Engineer: The target is a DUF4365 domain-containing protein.

Target sequence: MEKYKWSLLTPLQIGKYAEFLVKMKFTLHGFDVYSAEIDDKGIDMIARKDDRTYYDIQIKSSRSLNYIFFSKSKFDIRDNLMAAIVLFFDDEEPHFYLIPSIAWTNGNALLVSRDYEGKKSEPEWGINLSNKNLHLLSEFEFEKILHTM

Starting minibinder: MIEEKKELLEKLKEVKELAEKAKELKDSELTQKTVNYFFEVLPEYSPELVIEFSRRLNKKDDVLTQETLIKAIIDIAQDFIDEVEEEIEEEQ

Here is the predicted structure of the unmutated complex.
Amino acid sequence: MEKYKWSLLTPLQIGKYAEFLVKMKFTLHGFDVYSAEIDDKGIDMIARKDDRTYYDIQIKSSRSLNYIFFSKSKFDIRDNLMAAIVLFFDDEEPHFYLIPSIAWTNGNALLVSRDYEGKKSEPEWGINLSNKNLHLLSEFEFEKILHTM
Amino acid sequence: MIEEKKELLEKLKEVKELAEKAKELKDSELTQKTVNYFFEVLPEYSPELVIEFSRRLNKKDDVLTQETLIKAIIDIAQDFIDEVEEEIEEEQ
Repeated sequence: MEKYKWSLLTPLQIGKYAEFLVKMKFTLHGFDVYSAEIDDKGIDMIARKDDRTYYDIQIKSSRSLNYIFFSKSKFDIRDNLMAAIVLFFDDEEPHFYLIPSIAWTNGNALLVSRDYEGKKSEPEWGINLSNKNLHLLSEFEFEKILHTM
Repeated sequence: MIEEKKELLEKLKEVKELAEKAKELKDSELTQKTVNYFFEVLPEYSPELVIEFSRRLNKKDDVLTQETLIKAIIDIAQDFIDEVEEEIEEEQ
């Protein structure tokens, strides 16, 4: 049986699996995990470290190196907001990243802002994934960031 | 077909045994090993198993902790054991 054929899953299945995997990783690292009930604010889960420390987590996944974005109205940069990113490449285990939203305040080739001034499209915070920029994700490897939380 | 199901059954029983031990000992490292092993079993069976596990965990009450995760693994592993045993019986 072939492992990690992520391209065989539907987009809905991949998204649900990514959400589950992120929740599981936080749980295994000692966080209590709360699923967002009905939340049009874009928050997928809350990771509770202790009585006074909670993180809001938005989860995005992709099966390719493509542009990932968050509406600025639903991803308002703050100390306790994190983006969890799961990349699914065939024949590989999933790759996990955790990006503090404050990282967008010092944008670079990877972390971008698109405001669409004068147009109907909503402003976005973005992750400009490409072969050229992929190495910039290394500072946001899930375990590395999680240890600072 | 039967041979693959018997192999899966053996792995499900092993993961359930590991999970029960992790729960009894309240051992975080053994919990992590058990979860990792469970996810090695799931890809061999099918993506459908992963989806069903995810669905059942999403139906649990509000808070996921290591204790509720290991308990869920025990319950789901037992359900899959029962299902696979029935399938084997029906094919013989």

Analyst: Every structure and effect on binding here is a computational prediction, not a measurement.

Engineer: Is editing the binder's Glu44 to Lys predicted to strengthen or weaken binding?

Analyst: Neither; predicted binding stays about the same. Glu44, in helix 2, only grazes target Met1, whereas lysine rests against target Tyr4. That contact brings no evident benefit, so the starting sequence remains the working design.

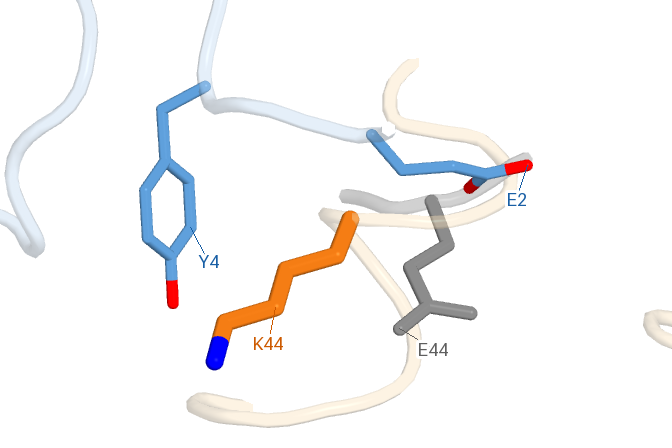
Glu44 to Lys, with the old side chain gray, the new one orange, and target Glu2 and Tyr4 blue. Only one of the repeated predictions is pictured each time, with dashes for its possible hydrogen bonds; the text counts only contacts that most of the models share.

Engineer: Would Leu69 to Phe, in helix 4, be worth keeping?

Analyst: No, predicted binding declines. Leucine sits against target Thr27 and Leu28, and with phenylalanine the binder cannot be placed reliably. The ring may fit poorly in a space that suits leucine.

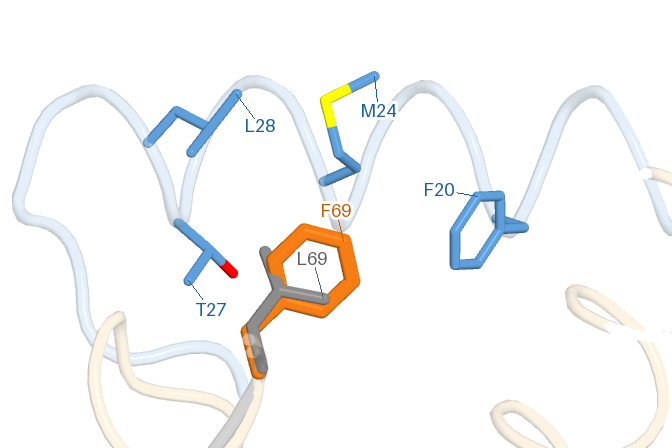
Leu69 to Phe, with target Phe20, Met24, Thr27 and Leu28.

Engineer: Is the candidate with Ile51 to Thr, in helix 3, worse than the working design?

Analyst: Yes, it is predicted to bind worse. Ile51 has no consistent target contact in this design, yet threonine leaves the binding arrangement uncertain. The contacts don't explain the loss.

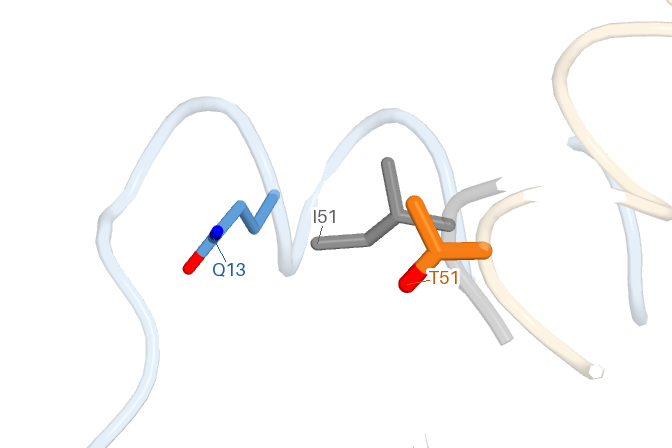
Ile51 to Thr, overlaid on the working design's pose, with target Gln13.

Engineer: Does Tyr45 to Val, in helix 2, strengthen or weaken binding?

Analyst: It is predicted to strengthen it greatly, and joins the working design. Tyrosine only brushes target Met1, and valine has no steady partner. Elsewhere, binder Phe39 trades target Phe20 for Leu21, binder Pro43 gains target Tyr4, and binder Leu64 settles against target Val33. The benefit seems indirect: removing a bulky ring may let the binder seat better.

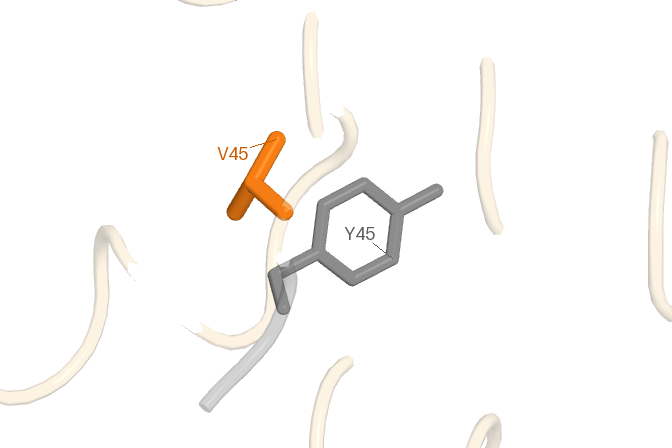
Tyr45 to Val, with no target residue near enough to draw.

Engineer: Would Phe38 to Tyr, in the same helix, be worth adopting?

Analyst: No, modelled binding falls. Phenylalanine leans on target Met24, a contact tyrosine loses. Binder Pro43 also leaves target Tyr4, though binder Phe39 regains target Phe20. The added hydroxyl probably suits this nonpolar spot poorly.

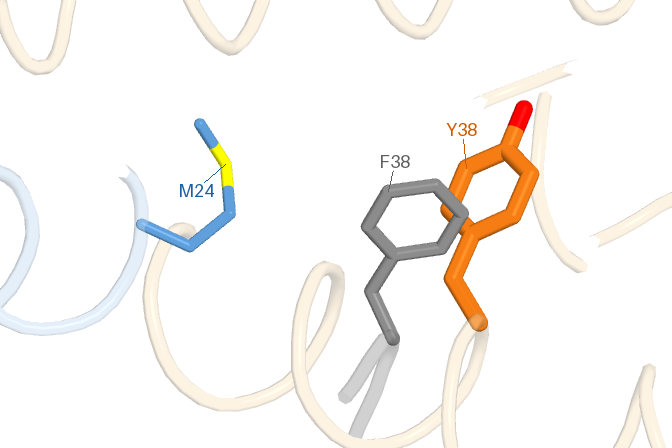
Phe38 to Tyr, with target Met24.

Engineer: Is a candidate combining Ser54 to Ile, Asn58 to Tyr and Gln66 to Thr worse than the working design?

Analyst: Yes, far worse in the prediction. In binder helix 3, Ser54 lies against target Phe20 and Asn58 hydrogen-bonds to target Lys23. In helix 4, Gln66 hydrogen-bonds to the target backbone at Thr27 and Leu28. The candidate has no dependable placement. Crowding or lost hydrogen bonds could be responsible, but no single edit can be blamed.

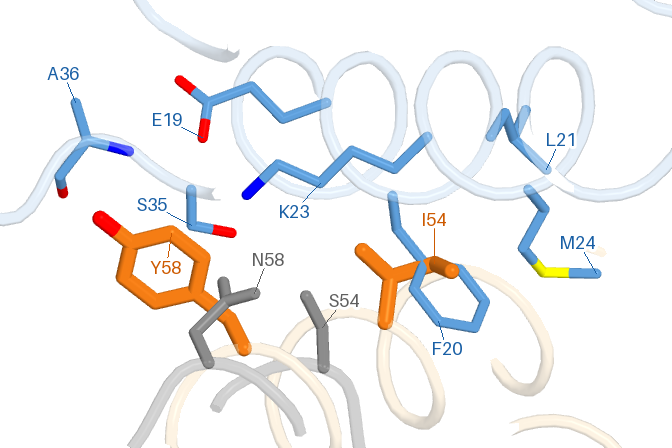
Asn58 to Tyr and Ser54 to Ile, overlaid on the working design's pose, with target residues including Phe20 and Lys23.

Engineer: Does Glu48 to His, in helix 3, strengthen or weaken binding?

Analyst: It is predicted to strengthen it, so it carries forward. Glutamate skims target Gln13, while histidine makes no steady contact. Removing a negative charge may help, but the contacts offer no clear explanation.

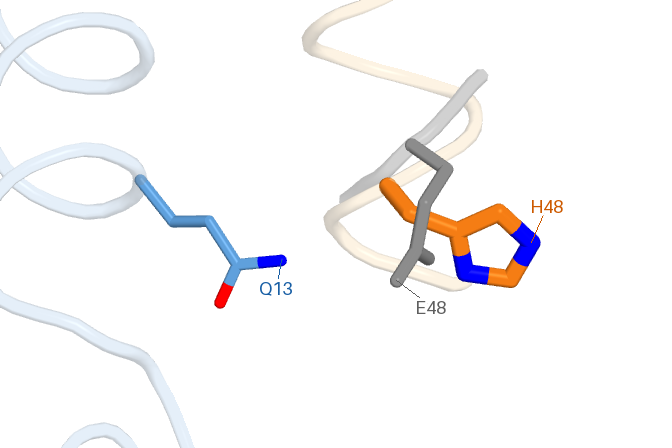
Glu48 to His, with target Gln13.

Engineer: Would Phe39 to Trp, Pro47 to Leu and Leu69 to Ser be worth keeping together?

Analyst: No, predicted binding drops sharply. Binder Phe39 covers target Leu21, Met24 and Lys25, binder Pro47 meets target Leu9 and Tyr17, and binder Leu69 touches target Thr27. With all three changed, the complex is uncertain. Packing may suffer on three helices at once, though the effects can't be separated.

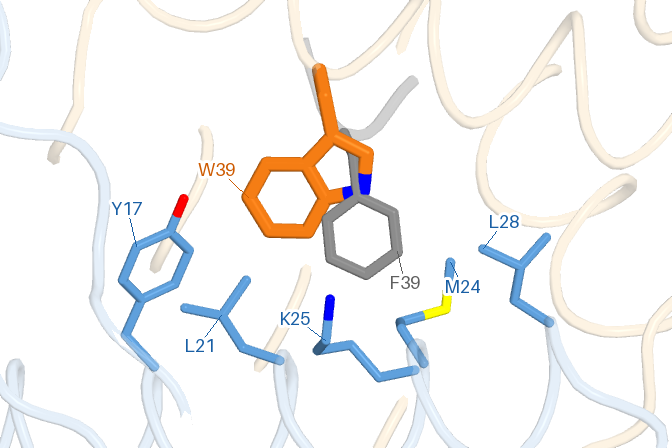
Phe39 to Trp, with target Tyr17, Leu21, Met24, Lys25 and Leu28.

Engineer: Is the candidate with Leu42 to Met, in helix 2, worse than the working design?

Analyst: Yes, it is expected to bind far worse. Leucine's contact with target Phe20 disappears and the binder shifts. Binder Val35 replaces Phe38 against target Met24, while binder Phe39 moves from target Leu21 and Lys25 to Tyr17 and Phe20. Branched leucine may brace the helix better than flexible methionine.

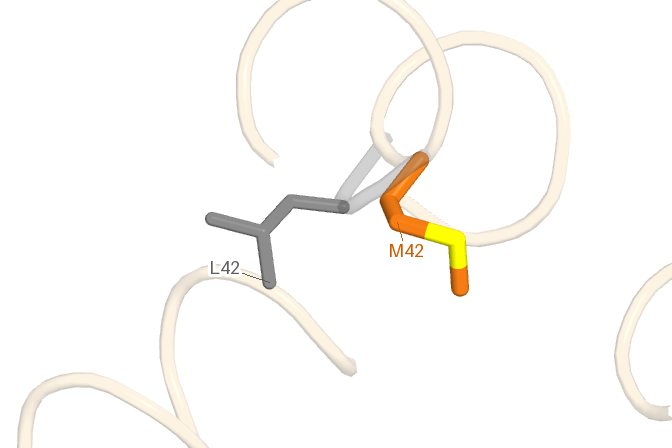
Leu42 to Met, with no target residue near enough to draw.

Engineer: Do Gln32 to Ile, Ile51 to Gln and Ile76 to Leu together strengthen or weaken binding?

Analyst: They are predicted to weaken it greatly. Binder residue 32 gains firmer contact with target Leu28. However, Ile51 by now lies against target Gln13, Lys16 and Tyr17, and its replacement scarcely reaches Gln13. Binder residues 76 and 50 also lose target Phe20. Lost hydrophobic packing plausibly outweighs the gain, with each edit's share unknown.

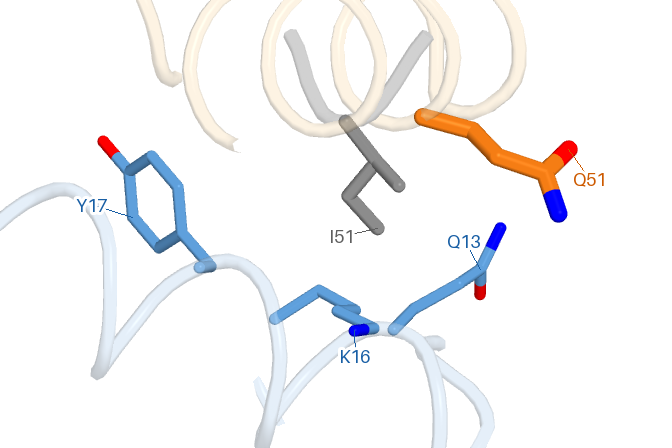
Ile51 to Gln, with target Gln13, Lys16 and Tyr17.

Engineer: Would Gln66 to Tyr be worth adopting?

Analyst: No, computed binding falls steeply. Glutamine rests on target Thr27 and hydrogen-bonds to the backbone there and at Leu28. With tyrosine, no convincing arrangement emerges. A rigid ring probably cannot reproduce the amide's hydrogen-bond geometry.

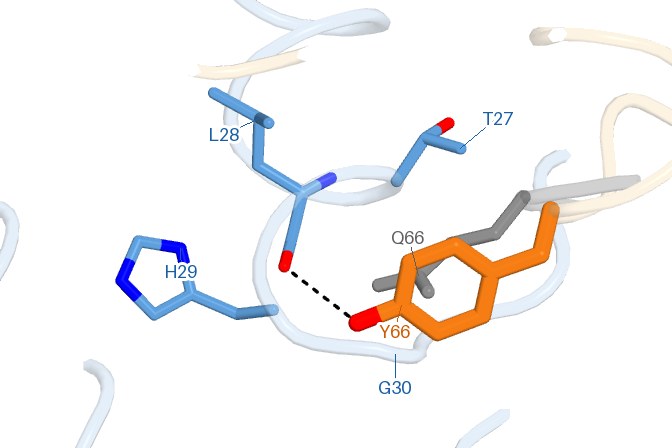
Gln66 to Tyr, with target Thr27, Leu28, His29 and Gly30.

Engineer: Is the candidate with Val63 to Pro, in the loop before helix 4, worse than the working design?

Analyst: Yes, predicted binding is far worse. Both side chains touch target Asp32 and Tyr34, but farther away, binder Phe38 loses target Met24 and binder Leu42 loses target Phe20, among other rearrangements. Proline restricts the backbone, so it may reshape the loop and disturb how the helices sit.

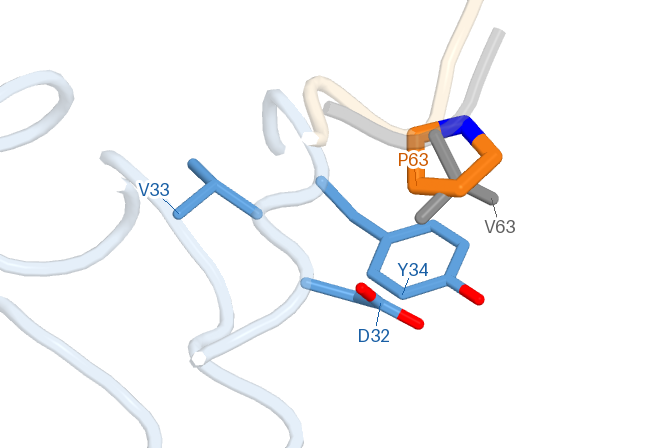
Val63 to Pro, with target Asp32, Val33 and Tyr34.

Engineer: Does Val35 to Thr, in helix 2, strengthen or weaken binding?

Analyst: It is predicted to weaken it severely. Threonine keeps valine's contact with target Leu28 and adds target Met24. The shapes are similar, but a hydroxyl replaces a methyl group, and burying it against nonpolar residues is probably costly.

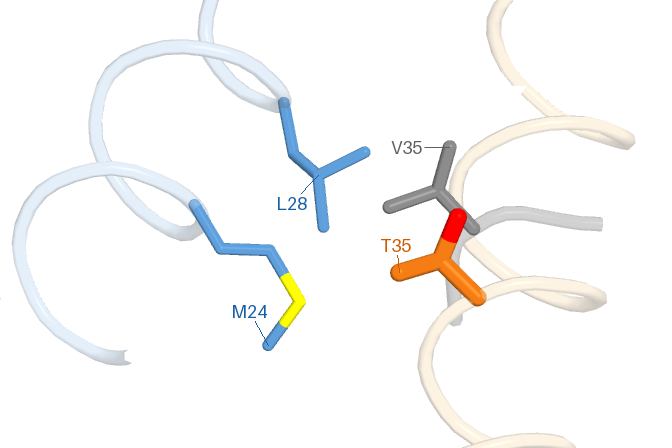
Val35 to Thr, with target Met24 and Leu28.

Engineer: Would Phe38 to Trp, Phe39 to His and Leu69 to Ile be worth keeping as a set?

Analyst: No, predicted binding declines greatly. Both phenylalanines normally meet target Met24, and the leucine meets target Thr27, but this candidate cannot be positioned with confidence. Extra bulk, added polarity or altered branching could each contribute.

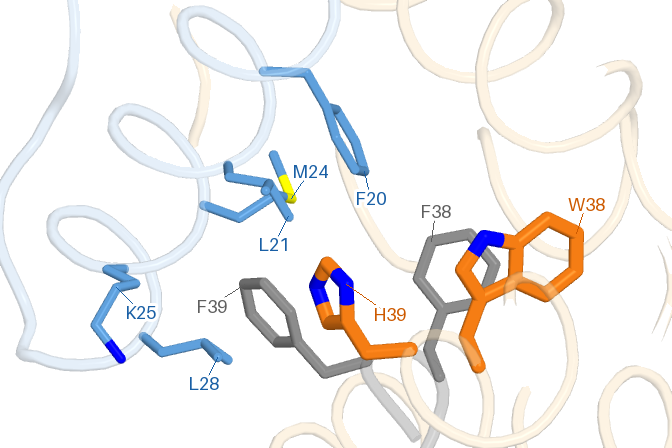
Phe39 to His and Phe38 to Trp, with target Phe20, Leu21, Met24, Lys25 and Leu28.

Engineer: Is the candidate with Ser54 to Asn worse than the working design?

Analyst: Yes, it is modelled to bind much worse. Asparagine stays against target Phe20 and adds hydrogen bonds to target Glu19 and the backbone of Lys16. Yet binder Ile51 loses target Tyr17, and binder Leu64 loses target Lys23. A larger residue here may disrupt packing that new hydrogen bonds cannot make up for.

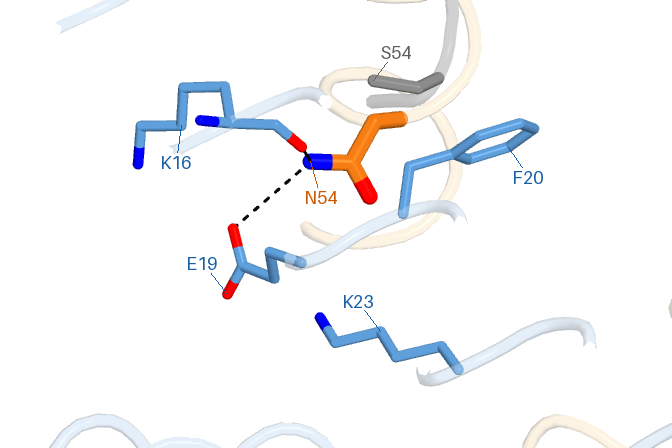
Ser54 to Asn, with target Lys16, Glu19, Phe20 and Lys23.

Engineer: Do Lys33 to Glu, Pro43 to Leu and Glu44 to Asn, all in helix 2, strengthen or weaken binding?

Analyst: They are predicted to strengthen it, and all enter the working design. Binder residue 33 has no steady contact either way. Leu43 keeps proline's contact with target Tyr4 and adds target Lys3, which binder residue 44 now only grazes. Binder Glu40 gains a salt bridge to that lysine. Binder Phe39 and Phe53 reach target Phe20 as binder Leu42 leaves it, and binder Phe38 loses target Met24. A better fit at the target's N-terminus may explain the gain, but no edit earns the credit alone.

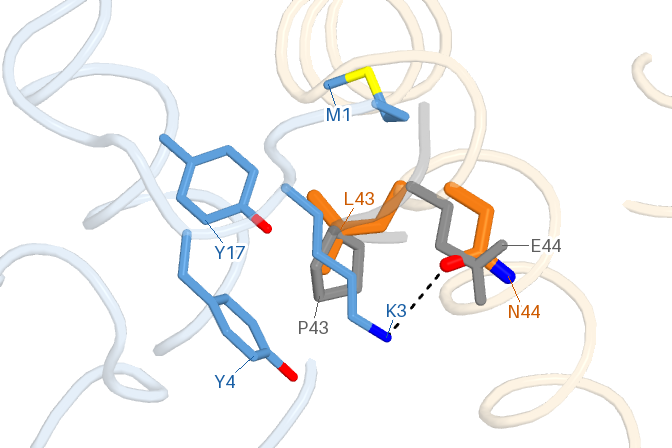
Pro43 to Leu and Glu44 to Asn, with target Met1, Lys3, Tyr4 and Tyr17.

Engineer: Which design is best overall?

Analyst: The one carrying Tyr45 to Val, Glu48 to His, Lys33 to Glu, Pro43 to Leu and Glu44 to Asn. It is predicted to bind far better than the start, with a confidently modelled interface.

Final sequence: MIEEKKELLEKLKEVKELAEKAKELKDSELTQETVNYFFEVLLNVSPHLVIEFSRRLNKKDDVLTQETLIKAIIDIAQDFIDEVEEEIEEEQ

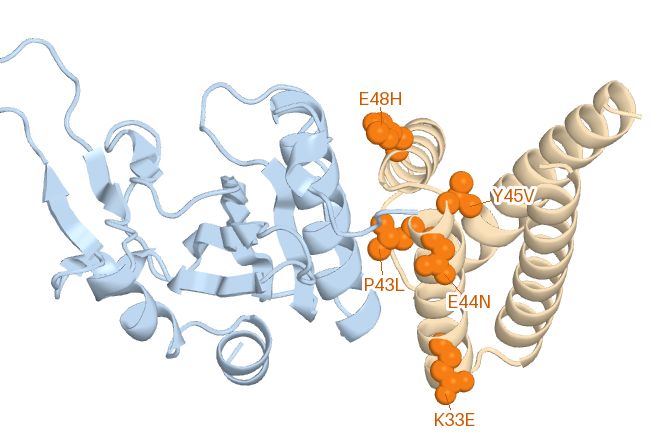
The final complex, with the target pale blue, the binder pale orange, and side chains that differ from the start as orange spheres.

Engineer: What does this target want from a binder?

Analyst: The predictions favor nonpolar cover for the target's helical face at Tyr17, Phe20, Met24 and Leu28. The binder supplies aliphatic Val35, Val50, Ile51, Leu64 and Leu69, aromatic Phe39 and Phe53, and a small serine at 54. They also favor keeping binder Phe38 and Leu42, although neither makes a steady contact in the final complex.

Polar contacts border that patch. Binder Gln32 and Gln66 hydrogen-bond to the target backbone around Leu28, the backbone of binder Leu64 pairs with target Val33, and binder Glu40 forms a salt bridge with target Lys3. On the binder, valine is preferred to tyrosine at 45 and histidine to glutamate at 48, which finally rests on target Leu9.

The predictions disfavor hydroxyls at binder positions 35 and 38, methionine at 42, polar residues at 51, extra bulk at 54, proline at 63, and aromatic rings at 66 and 69. They favor preserving the fit of the whole patch over simply adding contacts.